The starting design is a 64-residue minibinder that lays two helices against the chi subunit of DNA polymerase III from Aquisalimonas. All structures and changes in binding described here come from calculation, not experiment.

Target: MVQVDFHILDSDDARARLVYACRLTDKARERGHRVFLRVDDDGTAQTLDELLWTFRDRSFIPHAIDGPGAPDEPVLIGTGDAPSHGTGDLLVNLAGKPVAEPKAFQRIVEIGDNDPDVRRSARQRFRWYRDQGIEPEHRKVGQT

Starting design: MRLTPEEKAERLARIEAQQEQIKEEYRRRRARGGAGSPEFLEYEEQVTEAFEVLLEAKLRVLAQ

The predicted pose of the binder on its target:
Amino acid sequence: MVQVDFHILDSDDARARLVYACRLTDKARERGHRVFLRVDDDGTAQTLDELLWTFRDRSFIPHAIDGPGAPDEPVLIGTGDAPSHGTGDLLVNLAGKPVAEPKAFQRIVEIGDNDPDVRRSARQRFRWYRDQGIEPEHRKVGQT
Amino acid sequence: MRLTPEEKAERLARIEAQQEQIKEEYRRRRARGGAGSPEFLEYEEQVTEAFEVLLEAKLRVLAQ
Repeated sequence: MVQVDFHILDSDDARARLVYACRLTDKARERGHRVFLRVDDDGTAQTLDELLWTFRDRSFIPHAIDGPGAPDEPVLIGTGDAPSHGTGDLLVNLAGKPVAEPKAFQRIVEIGDNDPDVRRSARQRFRWYRDQGIEPEHRKVGQT
Repeated sequence: MRLTPEEKAERLARIEAQQEQIKEEYRRRRARGGAGSPEFLEYEEQVTEAFEVLLEAKLRVLAQ
């Protein structure tokens, strides 16, 4: 039974979504969970990879960009529907399309914000999950 | 001074090669064990600082 949560940031800054994803990843890693960070394109994957190499919240987060021959790291960044190694514990979705096979994950966090295009995409993804028989939860994330 | 597109690409490629070299060394060292030790935590801090320097250098090239 997959849990899908929509986290809506009180911001319209694309970098704020990436930083929030890093914080979610840090918390998940503290619990020993494997994380797939899903993005729309290679450019965003590169940006997130570089952010994680300098991310200094609590601890360093070992990670890699997913793909054929990618290192076996507990955090993978990719554009596909799933990591190239089996399923992870958590998928954090920064991409515009929903996760095609949600049952492959224990939990999915969908990230949105106040940007009109991001909001529209998040609403479409929320509806898509409901059409699949999944009842997502929704919460607003404070600006702190 | 303004860089041509070719000069920007060449400088960015050198910085990116340095980043890849650090990533590969980090992964090799982590694979040998010792993650979480005080020595390894200090090494991870050095890696983070190296990436901060390299990312600042990338921004300067892009601003040229």

The binder's Y26, V47 and F51 gather around the target's W53, while Y26 and E44 rest against the target's F60. In binder helix 1, K23 forms a salt bridge with the target's D49, and R27 and R30 both pair with its E73. In helix 2, T48 and E52 meet the target's T54, and K58 pairs with its E50. Every mutation below is in the binder, and each variant is built on and compared with the running best, initially this design.

L55Y is predicted to bind far worse. L55, in helix 2, only grazes the target's E50 and T54, and with tyrosine there the binder cannot be placed reliably. The gap may be too narrow for a rigid ring.

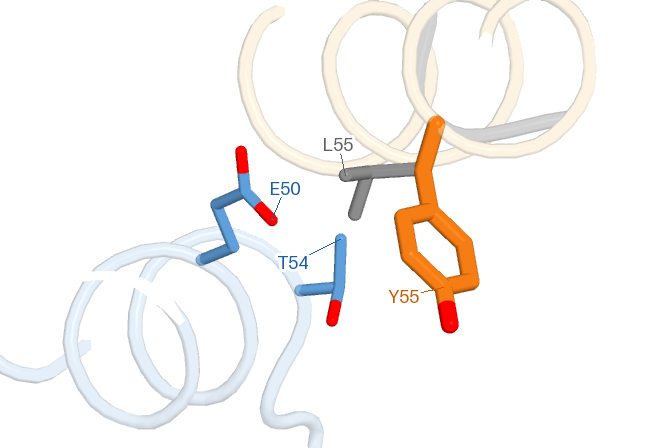
L55Y, laid onto the earlier pose, with the old side chain in gray, the new one in orange and the target's E50 and T54 in blue. In every panel, a dashed line is a polar contact in that particular model; a bond that most other predictions lack is treated as absent in the text.

R27N/E49N/F51R is strongly disfavored by the calculation, and its pose is uncertain. The binder's E49 has no lasting target contact, but R27 and F51 both do. Putting a charge in place of F51's nonpolar contact with the target's W53 is a plausible cost, though the mutations are not separated.

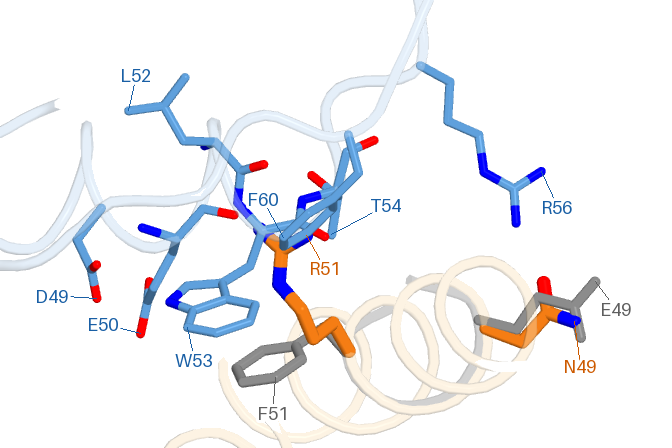
F51R and E49N, laid onto the earlier pose, near target residues including E50, W53 and T54.

K58H is a much poorer predicted binder. Lysine reaches the target's E50 to form a salt bridge, whereas the shorter, mostly neutral histidine holds no contact. That ion pair appears to matter.

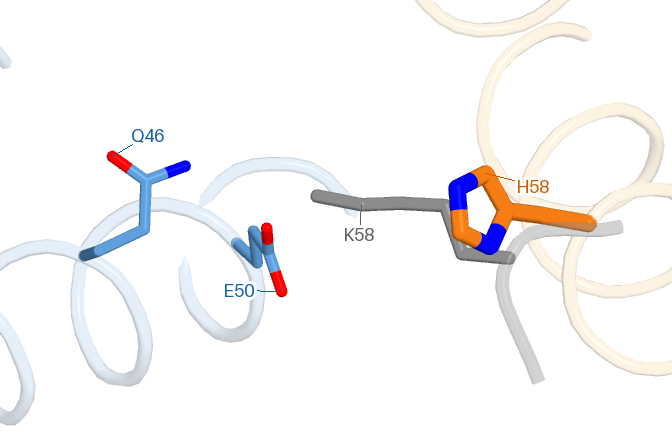
K58H beside the target's Q46 and E50.

K23S is predicted to be harmless, though no improvement. Serine gives up the salt bridge to the target's D49 but still touches W53, and added contacts from the binder's R27 and V47 may compensate. The running best stays as it is.

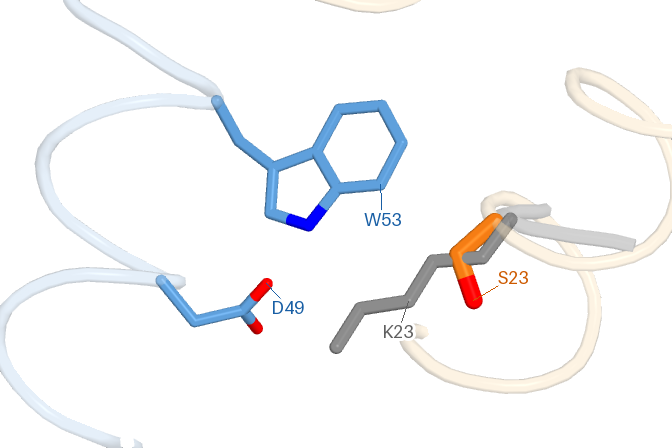
K23S beside the target's D49 and W53.

R30H/E45S leaves predicted binding about level and is not kept. H30 stays against the target's P62 and trades the salt bridge with E73 for a hydrogen bond, also ending a like-charge approach to the target's R29. S45 hydrogen-bonds to the target's R56, which E45 only brushes. Gains and losses may cancel.

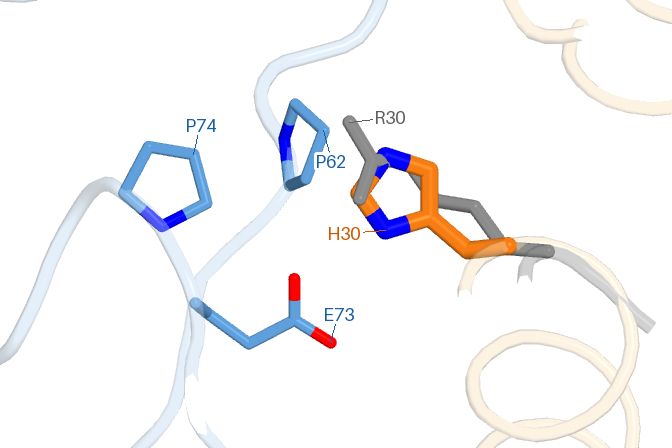
R30H with the target's P62, E73 and P74.

K23F is predicted to be very harmful, leaving no dependable pose. Since serine is tolerated here, the lost salt bridge to the target's D49 is an unlikely explanation by itself. More probably, the ring crowds the space beside W53.

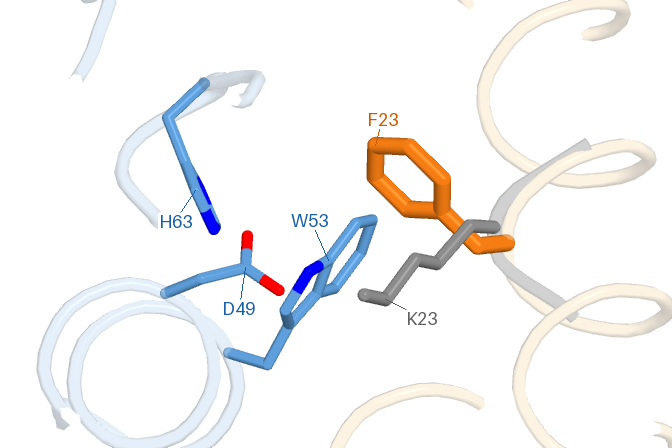
K23F, laid onto the earlier pose, with the target's D49, W53 and H63.

R27N/T48V makes little difference to predicted binding and is set aside. N27 retains contact with the target's P71 but loses the salt bridge to E73 and the hydrogen bond to the H63 backbone. V48 extends its contacts from T54 to R56 and F60, perhaps making up for this. The result also points toward the other two mutations in R27N/E49N/F51R as the source of that loss.

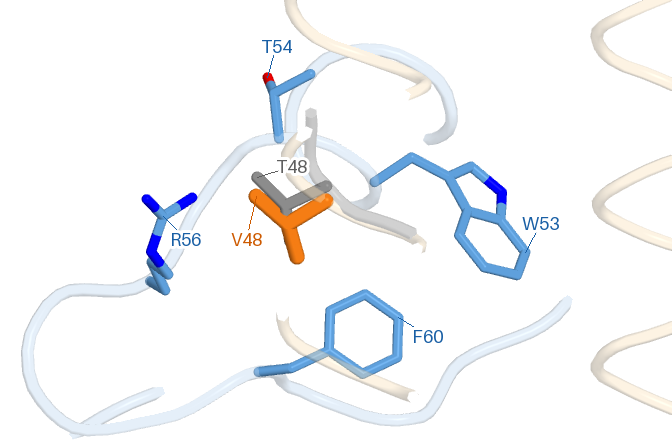
T48V among the target's W53, T54, R56 and F60.

Q19Y/R27F/F51M is a better predicted binder and becomes the running best. Q19 scarcely reaches the target's E50, whereas Y19 lies against E50 and W53 and hydrogen-bonds to D49 and the E50 backbone. F27 exchanges arginine's polar bonds for a broad contact with the target's W53, H63, A64, P71 and E73, while M51 preserves the contact with W53. Enclosing the tryptophan more fully probably helps, but this variant cannot apportion the credit.

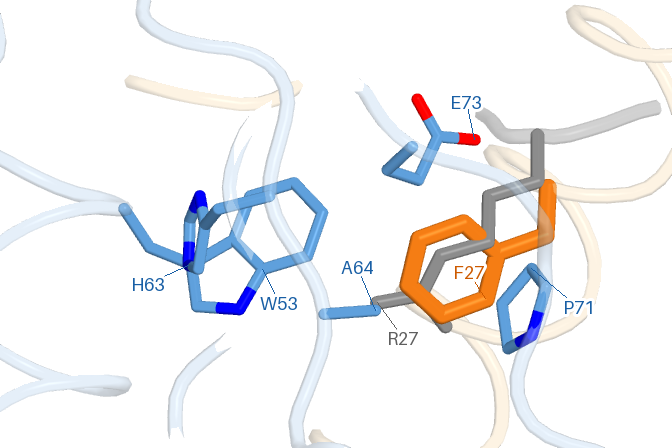
R27F among the target's W53, H63, A64, P71 and E73.

Y26V/F27Y/R30A is predicted to diminish binding sharply, and no trustworthy pose emerges. It removes the ring spanning the target's W53 and F60, adds a hydroxyl to the closely surrounded F27, and deletes R30's salt bridge with the target's E73. Any of these could contribute.

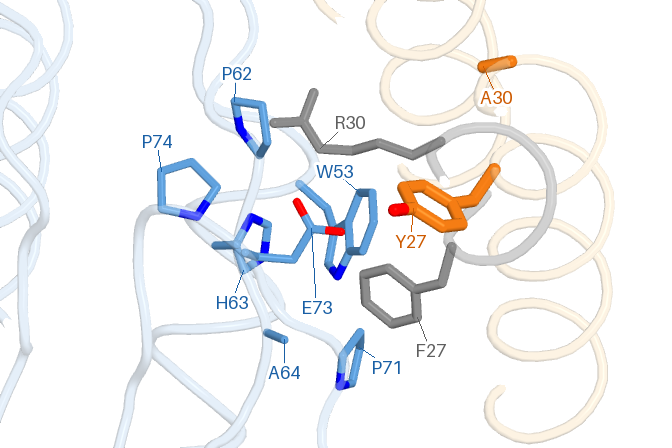
F27Y and R30A, laid onto the earlier pose, with target residues including W53, P62 and E73.

L62E is favored by the calculation and is carried forward. Neither side chain at this position near the end of helix 2 makes a lasting target contact, and the binder's V47 actually loses touch with the target's F60. The contacts do not explain the gain, though glutamate may suit an exposed position better than leucine.

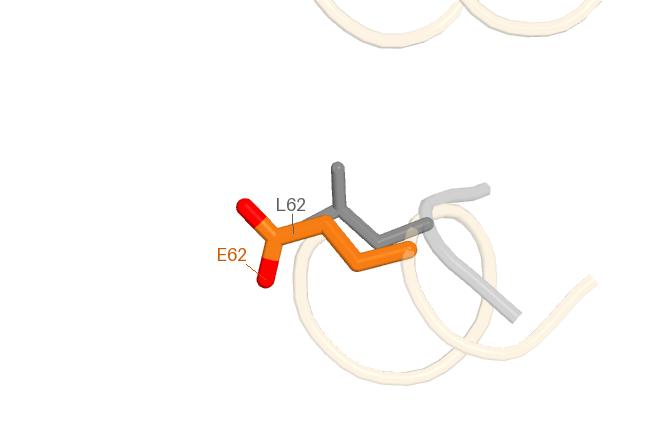
L62E, with no target residue close enough to be drawn.

F27S/R30I/K58R is predicted to bind much worse, with its placement left in doubt. Serine cannot cover the surface that F27 does, and isoleucine cannot pair with the target's E73. R58 keeps the charge that faces the target's E50, so the helix 1 mutations are the likelier cause.

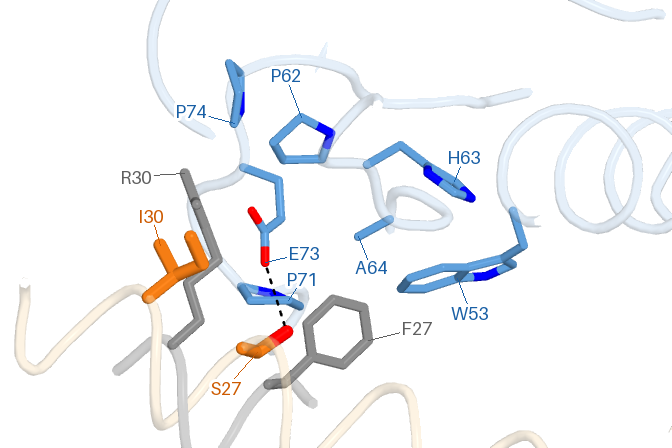
F27S and R30I near target residues including W53, P62, H63 and E73.

The calculation heavily disfavors Y19M/F27K. M19 loses both of tyrosine's hydrogen bonds and only skims the target's E50, while K27 makes no persistent contact despite the nearby acidic E73. The target's W53 thus loses two aromatic neighbors at once, which probably accounts for the drop.

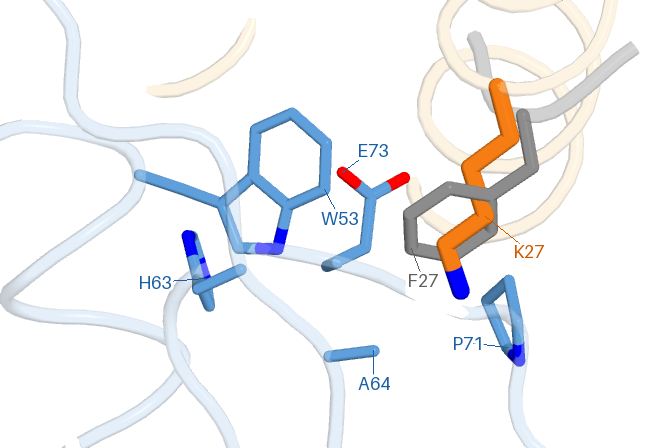
F27K with the target's W53, H63, A64, P71 and E73.

F27V/T48V/M51G is a far poorer predicted binder and settles in a different pose. V27 touches only the target's W53, G51 loses that contact, and position 48 moves from the target's T54 and R56 to P62. As T48V was tolerated in an earlier pairing, shrinking the side chains around W53 is the likelier problem, and glycine may also loosen helix 2.

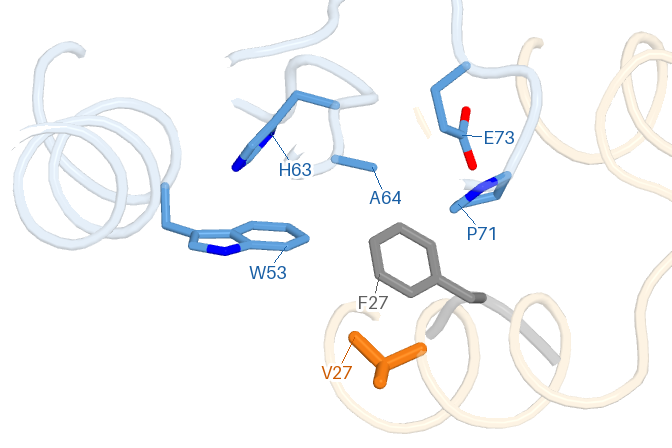
F27V with the target's W53, H63, A64, P71 and E73.

E52K/L55I is predicted to do considerable harm. K52 swaps glutamate's salt bridge with the target's R56 for one with D57, and I55 adds contacts with W53 and T54. Meanwhile, the binder's K23 and Y26 lose contact with W53, and Y19 loses its hydrogen bond to the E50 backbone while gaining one to W53. New contacts on helix 2 seem to come at the expense of helix 1.

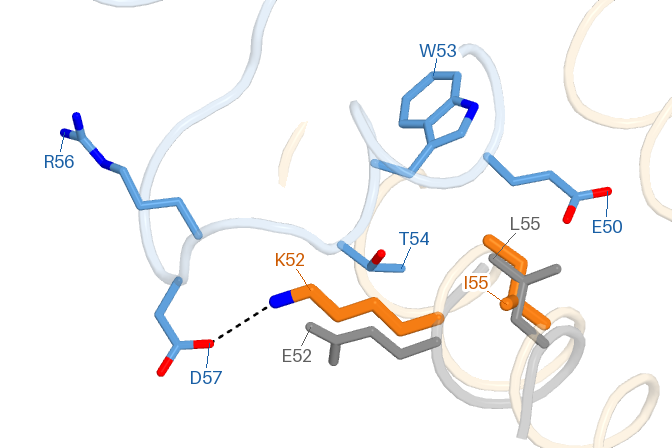
E52K and L55I with the target's E50, W53, T54, R56 and D57.

E16Q/L41R is predicted to boost binding, and both mutations join the running best. E16, in helix 1, sits close to the target's similarly charged E50, whereas neutral Q16 just brushes Q46. Relief of that repulsion is a reasonable explanation. Position 41 has no regular target contact before or after, and its share is unknown.

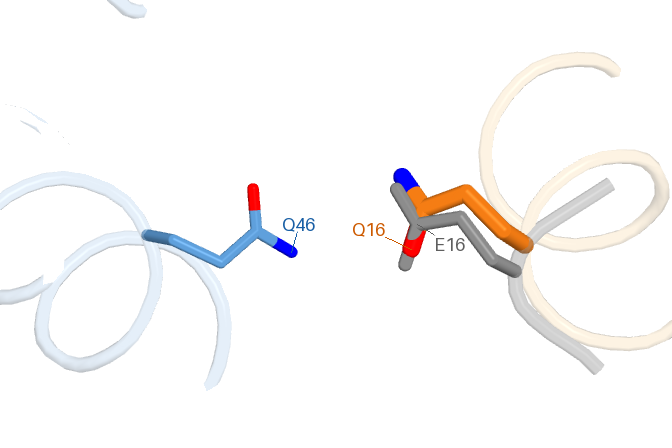
E16Q beside the target's Q46.

L59R is predicted to be helpful and is retained. Neither residue stays in contact with the target, so the interface offers no direct explanation. As with L62E, a charged side chain replaces a leucine late in helix 2, and the opposite signs suggest that polarity matters more than the particular charge.

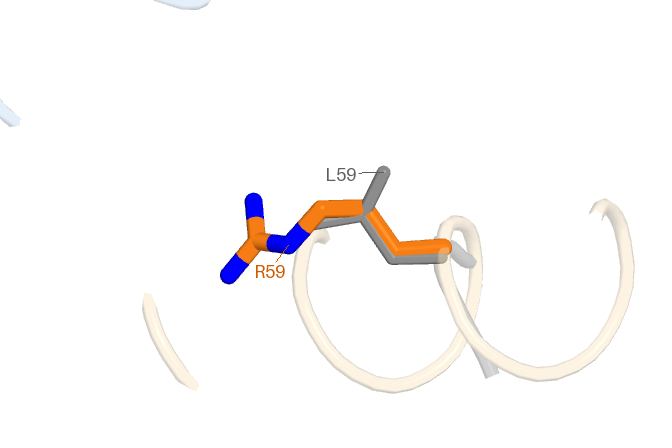
L59R, with no target residue near enough to be shown.

F27R, a return to the starting residue, is predicted to bind far worse. Arginine restores the salt bridge with the target's E73 and the hydrogen bond to the H63 backbone, but gives up the ring's contacts with W53 and A64. This single mutation isolates position 27 and suggests that, in this design, broad aromatic contact is worth more than those polar bonds.

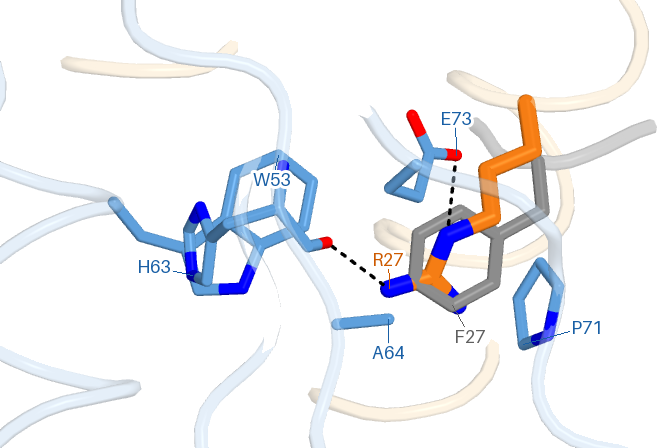
F27R among the target's W53, H63, A64, P71 and E73.

V47I is a much poorer predicted binder. In the running best, V47 touches both W53 and F60 of the target, while I47 keeps only W53 and the pose shifts. Even one extra carbon appears to be too much for this space.

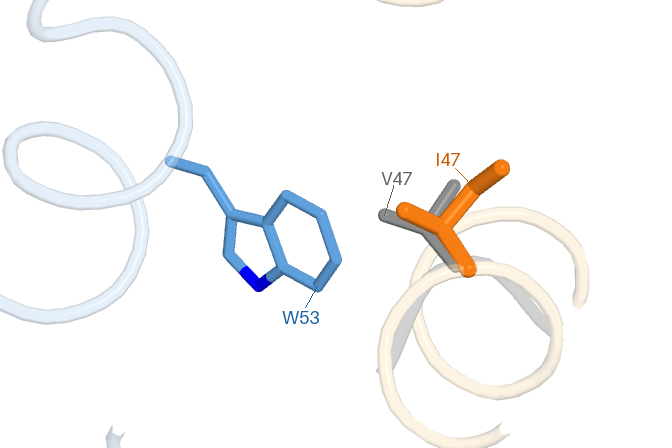
V47I beside the target's W53, with the old binder laid onto the new pose.

Q16E/E44W is strongly disfavored by the calculation and yields no reliable pose. It returns a negative charge to the vicinity of the target's E50 and puts a large ring where E44 meets F60. Earlier designs dock with E16, so crowding by tryptophan is the more probable reason for losing the pose.

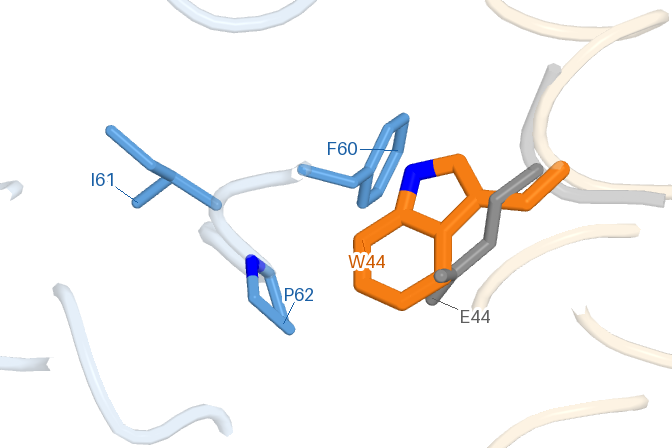
E44W, laid onto the earlier pose, with the target's F60, I61 and P62.

The best design overall carries E16Q/Q19Y/R27F/L41R/F51M/L59R/L62E. It is predicted to bind far better than the starting design, and its interface is modelled with confidence.

Final design: MRLTPEEKAERLARIQAQYEQIKEEYFRRRARGGAGSPEFREYEEQVTEAMEVLLEAKRRVEAQ

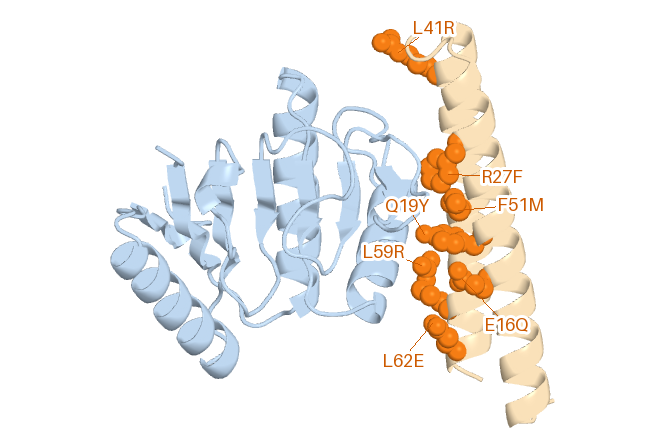
The final complex, with the target in pale blue, the binder in pale orange and the side chains that differ from the start as orange spheres.

The predictions favor a binder that encloses the target's W53 and covers the neighboring F60. On the binder, this means aromatic rings at 19, 26 and 27, a compact valine at 47 and a nonpolar side chain such as methionine at 51. The evidence is most direct for F27 and V47, since the others change only in combination.

Around this core, the favored design pairs the binder's K58 with the target's E50, R30 with E73, and E45 and E52 with R56. The salt bridge from K23 to the target's D49 appears dispensable. A neutral residue at binder position 16 and charged residues at the non-contacting positions 41, 59 and 62 accompany better predicted binding. The calculations argue against bulky rings at 23, 55 and probably 44, against enlarging V47 or giving up the charge at 58, and against exchanging F27 for a small or charged side chain.